The binder covers a patch of the target built mostly from helices, with two loop positions at its edge. The patch is rich in positive charge, broken by an acidic side chain or two, a histidine, and some greasy ground. The target is an OsmC family peroxiredoxin from Mycolicibacterium, possibly one domain of it, and the binder is a minibinder of 82 residues. Every structure and binding effect described here is a computer prediction; none has been measured in a laboratory.

Target sequence: MTELWVERTGVRRYTGRSTRGAEVLVGSEDVEGVFTPGELLKIALAACSGMSSDHALRTRLGDDYDATIHVSGPADREQERYPLLEENMEVDLSALSEEEIRKLRVIVERSIEKVCTVGRTLKTGTEVTFEVTRK

Starting binder: GSRRMARLFQRNYGEVARYIEREFARRGIPAEDADYALDDLSHLARGARLNDASVKRSLRQIFDNPDVEEIVREALARIEAQ

Folding the sequences together gives this model.
Amino acid sequence: MTELWVERTGVRRYTGRSTRGAEVLVGSEDVEGVFTPGELLKIALAACSGMSSDHALRTRLGDDYDATIHVSGPADREQERYPLLEENMEVDLSALSEEEIRKLRVIVERSIEKVCTVGRTLKTGTEVTFEVTRK
Amino acid sequence: GSRRMARLFQRNYGEVARYIEREFARRGIPAEDADYALDDLSHLARGARLNDASVKRSLRQIFDNPDVEEIVREALARIEAQ
């Protein structure tokens, strides 16, 4: 089972790690080469959407299709949340007819709605607990 | 395997479509969902990926109604038995 943690590596700096050897640098937005926590949330959403639609896209476009998902959403500073996150997938659909594209958009939307755990969690919310214990 | 199933599907498309459309109507599943299911199967067939695992994954991602998977599996089983 994959375990996840972050280690404090400086002032407002953490390094995320997994038992599978993954690593991510986290920090303030004024630091080059790291993501903020909010940026990672948005990237997790975009990647989850892409992975959730991958089967439908590969089935129609082949395994080597090229796609980019742009994600944006400003924070509400008074409520300290993102009231809206927007995603836009850019993908070359020139091999498909207009009718195939119309159906693909529906199928991709449905796949993301059913399979994207990150998106479903953001849309419904989730319970979070936090505890401080000594080492 | 998947290549044989793809040839059977292509040769028997009308029969498969008629069965799926009729069964969706009988069970109150929207007609447009038959179009989505047939579109997906056609693309799986073109890629020689018309197998149980790929069909199951596709249908579960597209449809909430479990009857869709049952109907599609039966439609494919009928042409495979010929």

On the target, Arg58, Arg60, Arg102, Lys103, Arg110 and Lys114 supply the positive charge, Glu100 and Asp63 the negative. Val106, Ile107, Val115 and Leu96 are the greasy residues. The starting binder is the first baseline. Its helix 2 sets Asp33 against Arg110, Asp39 and Asp40 against Arg60, and Arg46 against Glu100, while helix 3 and the loop after it lie along His55, Ile107, Ser111 and Lys114.

## Asp33 to Asn, Arg49 to Glu

What happens when helix 2 gives up the charge at position 33 and the loop residue at 49 changes sign? The mutant is predicted to bind far worse, so the baseline stays. In the baseline, Asp33 forms a salt bridge with target Arg110, while Arg49 sits near the like-charged Arg58. The mutant has no reliable modelled placement, so its new contacts can't be read. Asn33 has no charge to offer Arg110, which may contribute, but the two mutations aren't separated.

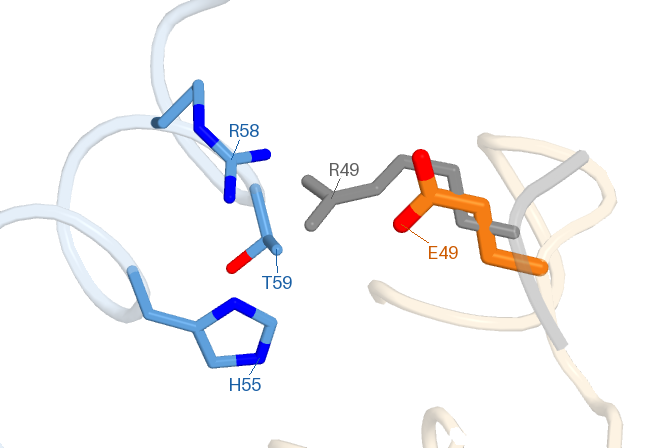
Arg49 to Glu, with the old side chain in gray, the new one in orange and target residues His55, Arg58 and Thr59 in blue. Only one of the repeated predictions is pictured each time, with dashes for its possible hydrogen bonds; the discussion ignores those that don't recur across predictions.

## Asp33 to Asn, Arg57 to Gly, Asp64 to Trp

How does the baseline respond to three mutations, one each in helix 2, helix 3 and the following loop? A large predicted loss follows, and the baseline is kept. Asp33 and Asp64 make salt bridges with target Arg110 and Lys114, and Arg57 lies against His55 though close to Arg58. None of the replacements carries a charge, so two attractions are probably forfeited. The model doesn't settle on a trustworthy pose, and the shares of the three can't be told apart.

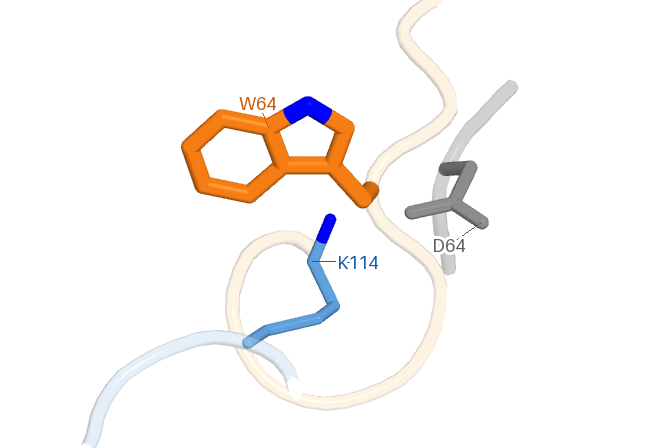
Asp64 to Trp, laid onto the earlier design's pose, with target Lys114.

## Asp40 to Asn

Does position 40 in helix 2 need its negative charge? This mutant is predicted to bind worse, and the baseline remains in place. Asp40 forms a salt bridge with target Arg60; Asn40 keeps only a hydrogen bond to it. Exchanging a charged partner for a neutral one plausibly weakens the contact. Binder Arg49 gains a salt bridge with target Asp63, which evidently doesn't make up the difference in the prediction.

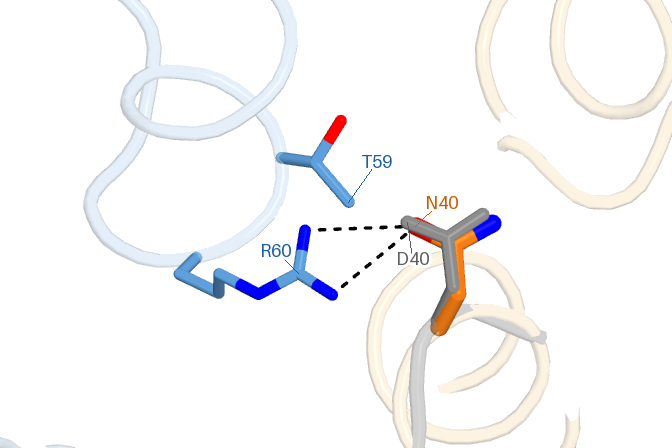
Asp40 to Asn, with target residues Thr59 and Arg60.

## Tyr36 to Asp

Can an acid replace the aromatic ring at position 36 of helix 2, with so many basic residues nearby? The mutation is predicted to diminish binding severely, so Tyr36 stays. Tyr36 rests against target Lys103, Val106 and Arg110. Asp36 might seem suited to the two basic residues, but it is small and charged, and probably can't replace the ring's broad contact, least of all beside Val106. No dependable pose emerges to show where it goes.

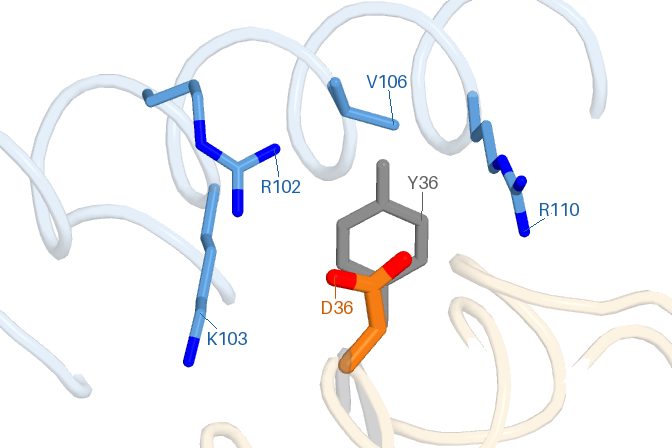
Tyr36 to Asp, laid onto the earlier design's pose, with target residues Arg102, Lys103, Val106 and Arg110.

## Ser58 to Gly

How much does the small polar side chain at 58, in helix 3, contribute? Binding is predicted to be about the same, and the baseline is left as it was. Ser58 makes a hydrogen bond to target His55, whereas Gly58, with no side chain, has only a marginal contact there. That hydrogen bond is probably worth little by itself.

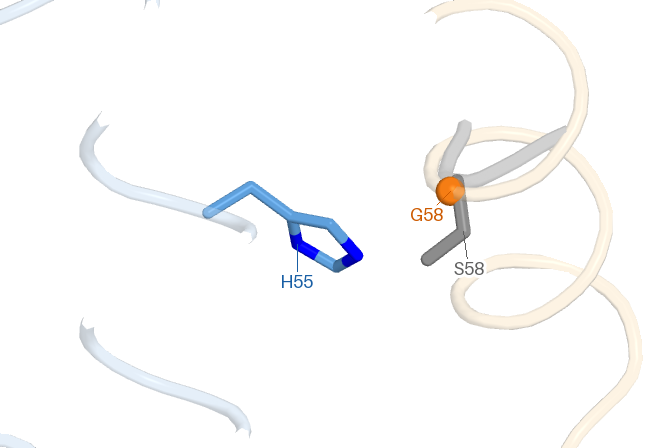
Ser58 to Gly, with target His55.

## Arg57 to Tyr, Ile62 to Arg

What if helix 3 gains an aromatic residue at 57 and a long basic one at 62? The pair is predicted to bind worse, and neither mutation is carried forward. Tyr57 still lies against target His55, now without a positive charge near Arg58. Ile62 touches Ile107, and its backbone hydrogen-bonds to Arg110. Arg62 reaches Ile107, Arg110 and Ser111, but comes close to Arg60, another positive charge. That repulsion may contribute to the loss, as may the vanished hydrogen bond between Ser58 and His55. Tyr36 gains contact with Ile107 and Arg49 a salt bridge with Asp63, yet the overall prediction is still unfavorable.

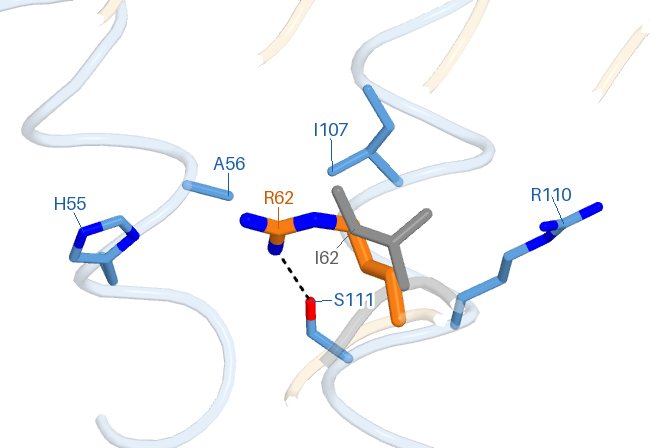
Ile62 to Arg, with target residues His55, Ala56, Ile107, Arg110 and Ser111.

## Phe63 to Met

Is one greasy side chain as good as another at loop position 63? The mutant is predicted to bind far worse, so Phe63 is retained. Its one listed contact is a backbone hydrogen bond to target Lys114, which a side-chain mutation needn't remove. The contacts therefore don't explain the size of the loss, and the mutant has no firm pose to help.

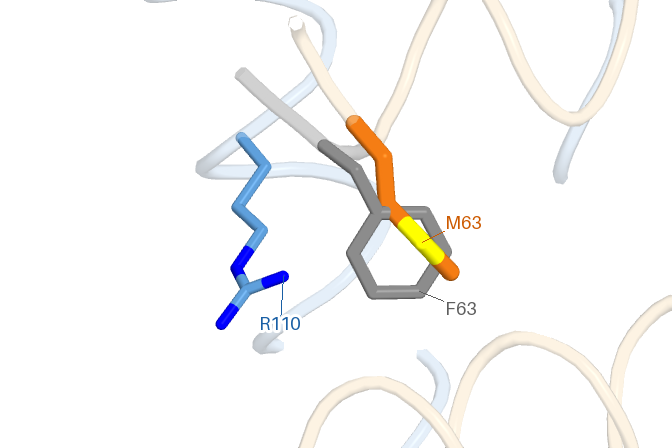
Phe63 to Met, with target Arg110.

## Tyr36 to Val, Ser58 to Tyr

What if the ring at 36 shrinks to a small greasy residue while the serine at 58 becomes a tyrosine? There is a large predicted loss, and the baseline holds. Val36 is greasy but much smaller than Tyr36, so it probably covers less of Lys103, Val106 and Arg110. Tyr58 puts bulk where Ser58 hydrogen-bonds to His55. Without a credible modelled pose, the blame can't be divided.

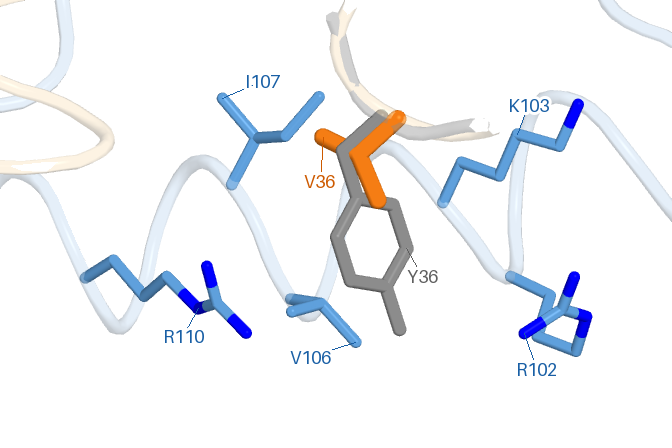
Tyr36 to Val, laid onto the earlier design's pose, with target residues Arg102, Lys103, Val106, Ile107 and Arg110.

## His43 to Trp, Ile62 to Thr

Can a large aromatic residue at 43, in helix 2, work alongside a smaller polar one at 62? This double mutant is predicted to bind better and becomes the new baseline. His43 touches target Thr59 and Arg60 and hydrogen-bonds to Glu100; Trp43 instead lies against Arg60, Leu96 and Glu100. Its larger aromatic surface may favor this site. Thr62 gives up the contact with Ile107 but keeps the backbone hydrogen bond to Arg110. Asp39 also no longer crowds the like-charged Glu100. The two mutations' contributions remain unseparated.

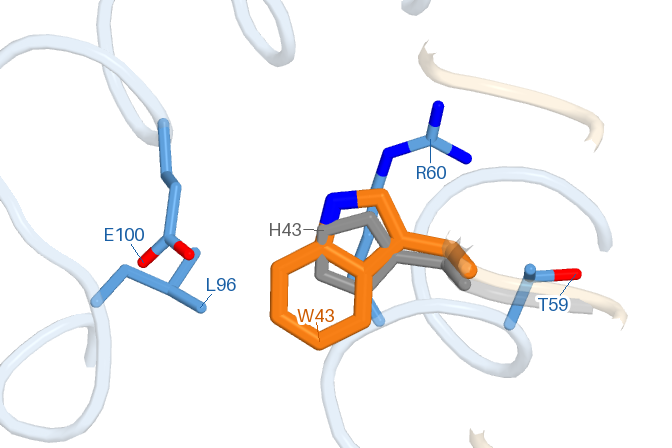
His43 to Trp, with target residues Thr59, Arg60, Leu96 and Glu100.

## Arg46 to Tyr, Arg49 to Asn, Gln61 to Asp

What follows when two arginines become neutral and Gln61 turns acidic? The triple mutant is predicted to bind far worse, leaving the baseline unchanged. Arg46, in helix 2, makes a salt bridge with target Glu100 that Tyr46 can't make, a likely part of the loss. Arg49 sits near Arg58, and Gln61, in helix 3, lies against Ser111 with a backbone-to-backbone hydrogen bond. The new arrangement isn't modelled reliably, and the mutations can't be ranked.

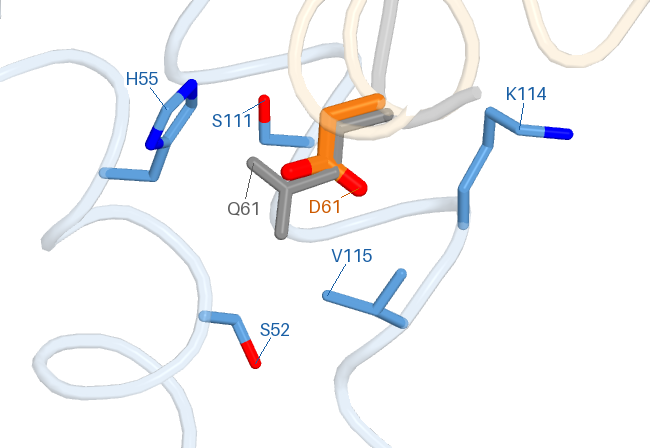
Gln61 to Asp, laid onto the earlier design's pose, with target residues Ser52, His55, Ser111, Lys114 and Val115.

## Arg46 to Phe

What does position 46 do when it is the only one altered? The single mutation brings a large predicted loss, and Arg46 stays. Its salt bridge with target Glu100 is the contact at stake, and Phe46 has no charge with which to replace it. That is the likeliest reason, although the model gives no clear pose for the mutant.

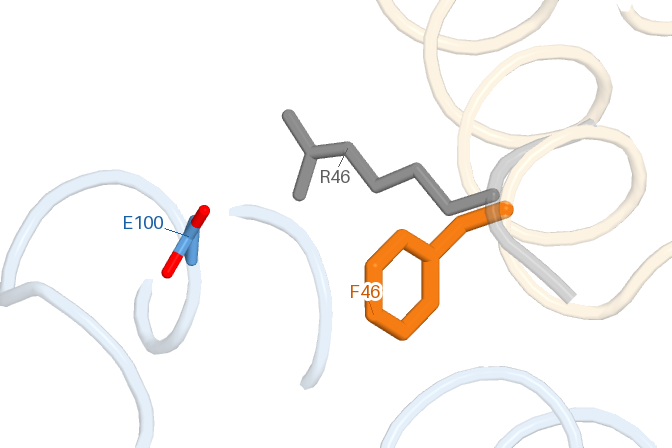
Arg46 to Phe, laid onto the earlier design's pose, with target Glu100.

## Asp33 to Ser, Asp39 to Pro, Asp40 to Ala

Can helix 2 do without three of its acids at once? Binding is predicted to fall drastically, so all three remain. Asp33 pairs with target Arg110, while Asp39 and Asp40 both pair with Arg60, and Asp39 also lies against Lys103. The mutant has no negative charge at any of these positions, which probably costs it dearly on such a basic surface. Proline can also disturb a helix. No secure pose is available to weigh these effects.

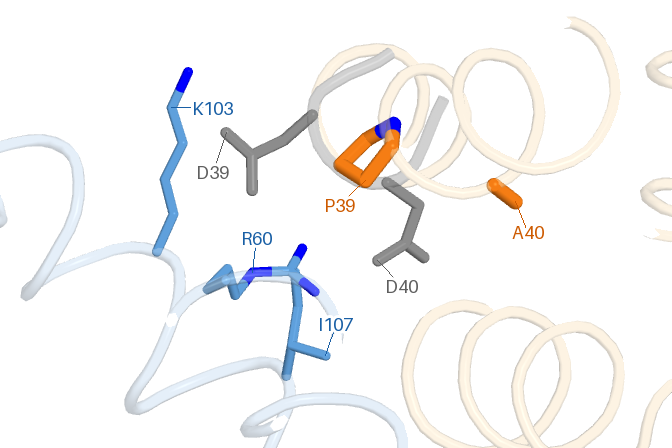
Asp39 to Pro and Asp40 to Ala, laid onto the earlier design's pose, with target residues Arg60, Lys103 and Ile107.

## Trp43 to Asn

Would a small polar residue serve at 43 in place of the tryptophan? The mutant is predicted to bind far worse, and Trp43 is kept. Asn43 touches target Thr59 and Arg60, but the contacts with Leu96 and Glu100 disappear. Its small size is the probable reason.

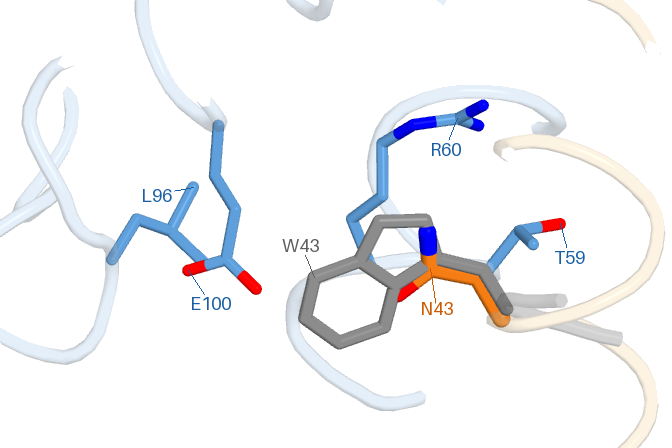
Trp43 to Asn, with target residues Thr59, Arg60, Leu96 and Glu100.

## Arg49 to Lys

Does it matter which positive side chain occupies loop position 49? Lys49 is predicted to boost binding, and it joins the baseline. Yet both residues show the same thing, a positive charge near target Arg58. The listed contacts offer no explanation for the gain.

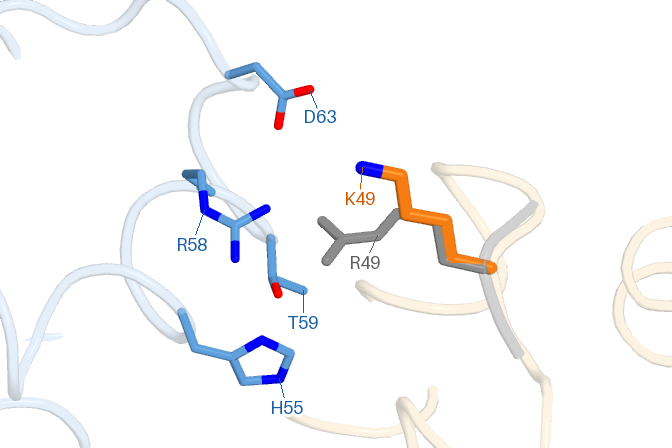
Arg49 to Lys, with target residues His55, Arg58, Thr59 and Asp63.

## Tyr36 to Leu, Arg57 to Lys

Can leucine stand in for the ring at 36 while lysine replaces arginine at 57? The prediction barely moves, and the baseline is not replaced. Leu36 touches target Lys103 and Ile107 but not Val106 or Arg110, and Lys57 still lies against His55. Binder Glu32 gains a salt bridge with Arg102, which may offset some of the contact lost at 36.

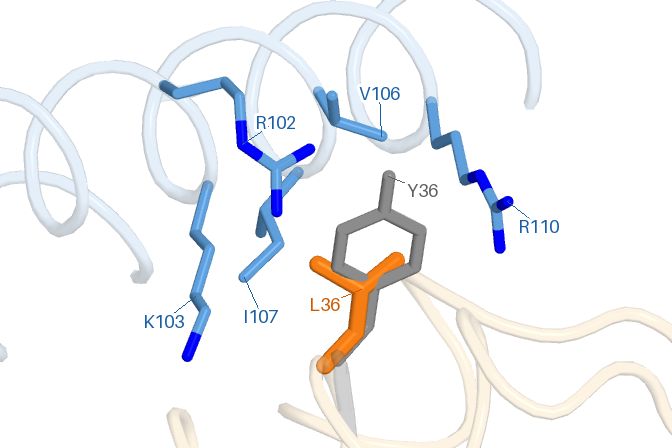
Tyr36 to Leu, with target residues Arg102, Lys103, Val106, Ile107 and Arg110.

## Asp33 to Glu, Asp40 to Asn, Ser42 to Thr

What if helix 2 lengthens its acid at 33, neutralizes the one at 40 and takes a threonine at 42? Together these are predicted to improve binding, and all three enter the baseline. Glu33 preserves the salt bridge with target Arg110. Asn40 again has a hydrogen bond to Arg60 instead of a salt bridge, the swap that alone was predicted to be harmful in the starting design. Residue 42 has no steady target contact before or after. Asp39 gains a salt bridge with Lys103, which may help, but no single mutation can be credited.

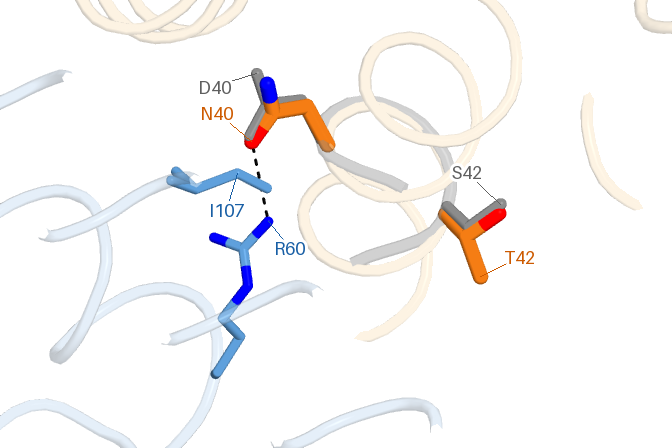
Asp40 to Asn and Ser42 to Thr, with target residues Arg60 and Ile107.

## Asn40 to Leu, Arg60 to His

What if position 40 turns greasy and Arg60 of the binder's helix 3 becomes histidine? The mutant is predicted to bind far worse, so the baseline is untouched. Leu40 has only a slight contact with target Arg60 and can't hydrogen-bond through its side chain, a plausible part of the loss. His60 gains a backbone hydrogen bond to Lys114, and Tyr36 and Thr62 both reach Ile107. Against that, Asp39 loses its salt bridge with Lys103 and Gln61 its contact with Val115.

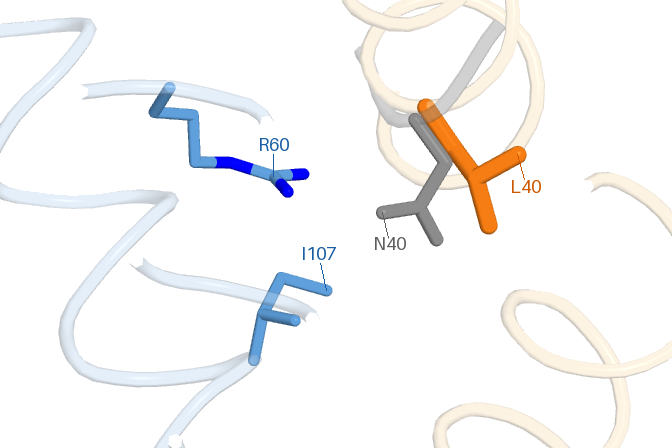
Asn40 to Leu, with target residues Arg60 and Ile107.

## Glu33 to Gln, Gln61 to Glu, Phe63 to Met

What happens when position 33 loses its charge, position 61 gains one, and 63 becomes methionine? A steep predicted loss results, and none of the three is adopted. Gln33 hardly meets target Arg110, where Glu33 has a salt bridge; the missing charge is a likely contributor. Glu61 keeps His55 and Val115 but loses Ser111, including the backbone hydrogen bond. Met63 gains a backbone hydrogen bond to Lys114, yet the salt bridges from Asp39 to Lys103 and from Asp64 to Lys114 are gone, as is Tyr36's contact with Arg110.

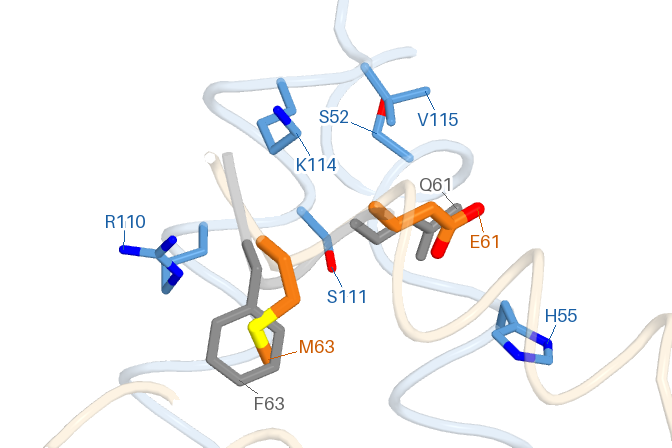
Gln61 to Glu and Phe63 to Met, with target residues Ser52, His55, Arg110, Ser111, Lys114 and Val115.

## Trp43 to Glu

Could an acid at 43 exploit the nearby arginine? The mutant is predicted to bind far worse, and Trp43 remains. Trp43 lies against target Arg60, Leu96 and Glu100. Glu43 could attract Arg60, but it would also bring negative charge toward Glu100 and lacks the aromatic surface, which together may explain the loss. Its pose is too uncertain to check.

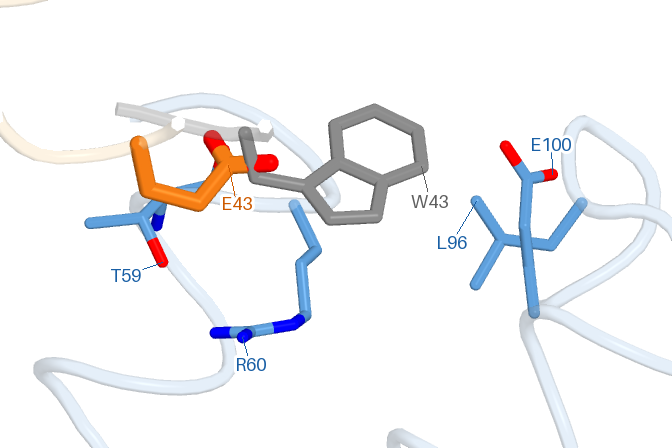
Trp43 to Glu, with target residues Thr59, Arg60, Leu96 and Glu100.

## What this surface asks of a binder

The best design is the last baseline, carrying Glu33, Asn40, Thr42, Trp43, Lys49 and Thr62. It is predicted to bind far better than the starting binder.

Final binder: GSRRMARLFQRNYGEVARYIEREFARRGIPAEEADYALDNLTWLARGAKLNDASVKRSLRQTFDNPDVEEIVREALARIEAQ

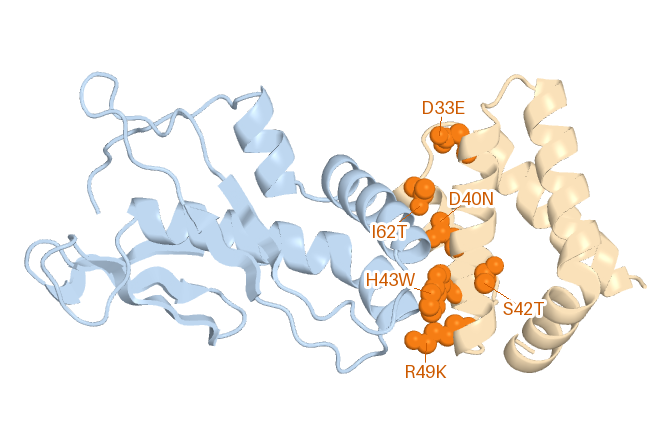
The whole final complex, with the target in pale blue, the binder in pale orange and the side chains that differ from the start as orange spheres.

The predictions favor a helix 2 that answers the target's charges. An acid at 33 suits Arg110: aspartate and glutamate both make the salt bridge, while every mutant with a neutral residue there fares far worse, though always with other mutations present. Asp39 faces Arg60 and Lys103 and looks worth keeping, but its only test is a combined one. At 46, a positive side chain suits Glu100, and the loss with phenylalanine alone is the clearest evidence.

Position 43 favors a broad aromatic residue across Arg60, Leu96 and Glu100; asparagine and glutamate each cost heavily on their own. Position 36 needs enough greasy surface for the ground around Lys103 and Val106. Tyrosine serves, leucine appears tolerable alongside Lys57, and aspartate is to be avoided. Position 40 wants a polar partner for Arg60, but whether aspartate or asparagine is better seems to depend on the surrounding sequence.

In helix 3 and the nearby loops, the predictions favor keeping Gln61 and Phe63, the latter for reasons the contacts don't reveal, and lysine at 49. Asp64 offers a charge to Lys114, though its replacement is tested only in company. Position 58 tolerates glycine, so its hydrogen bond to His55 is a weak lever. At 62, threonine appears in a favorable pair and arginine in an unfavorable one, so caution about adding positive charge there is reasonable but not proven.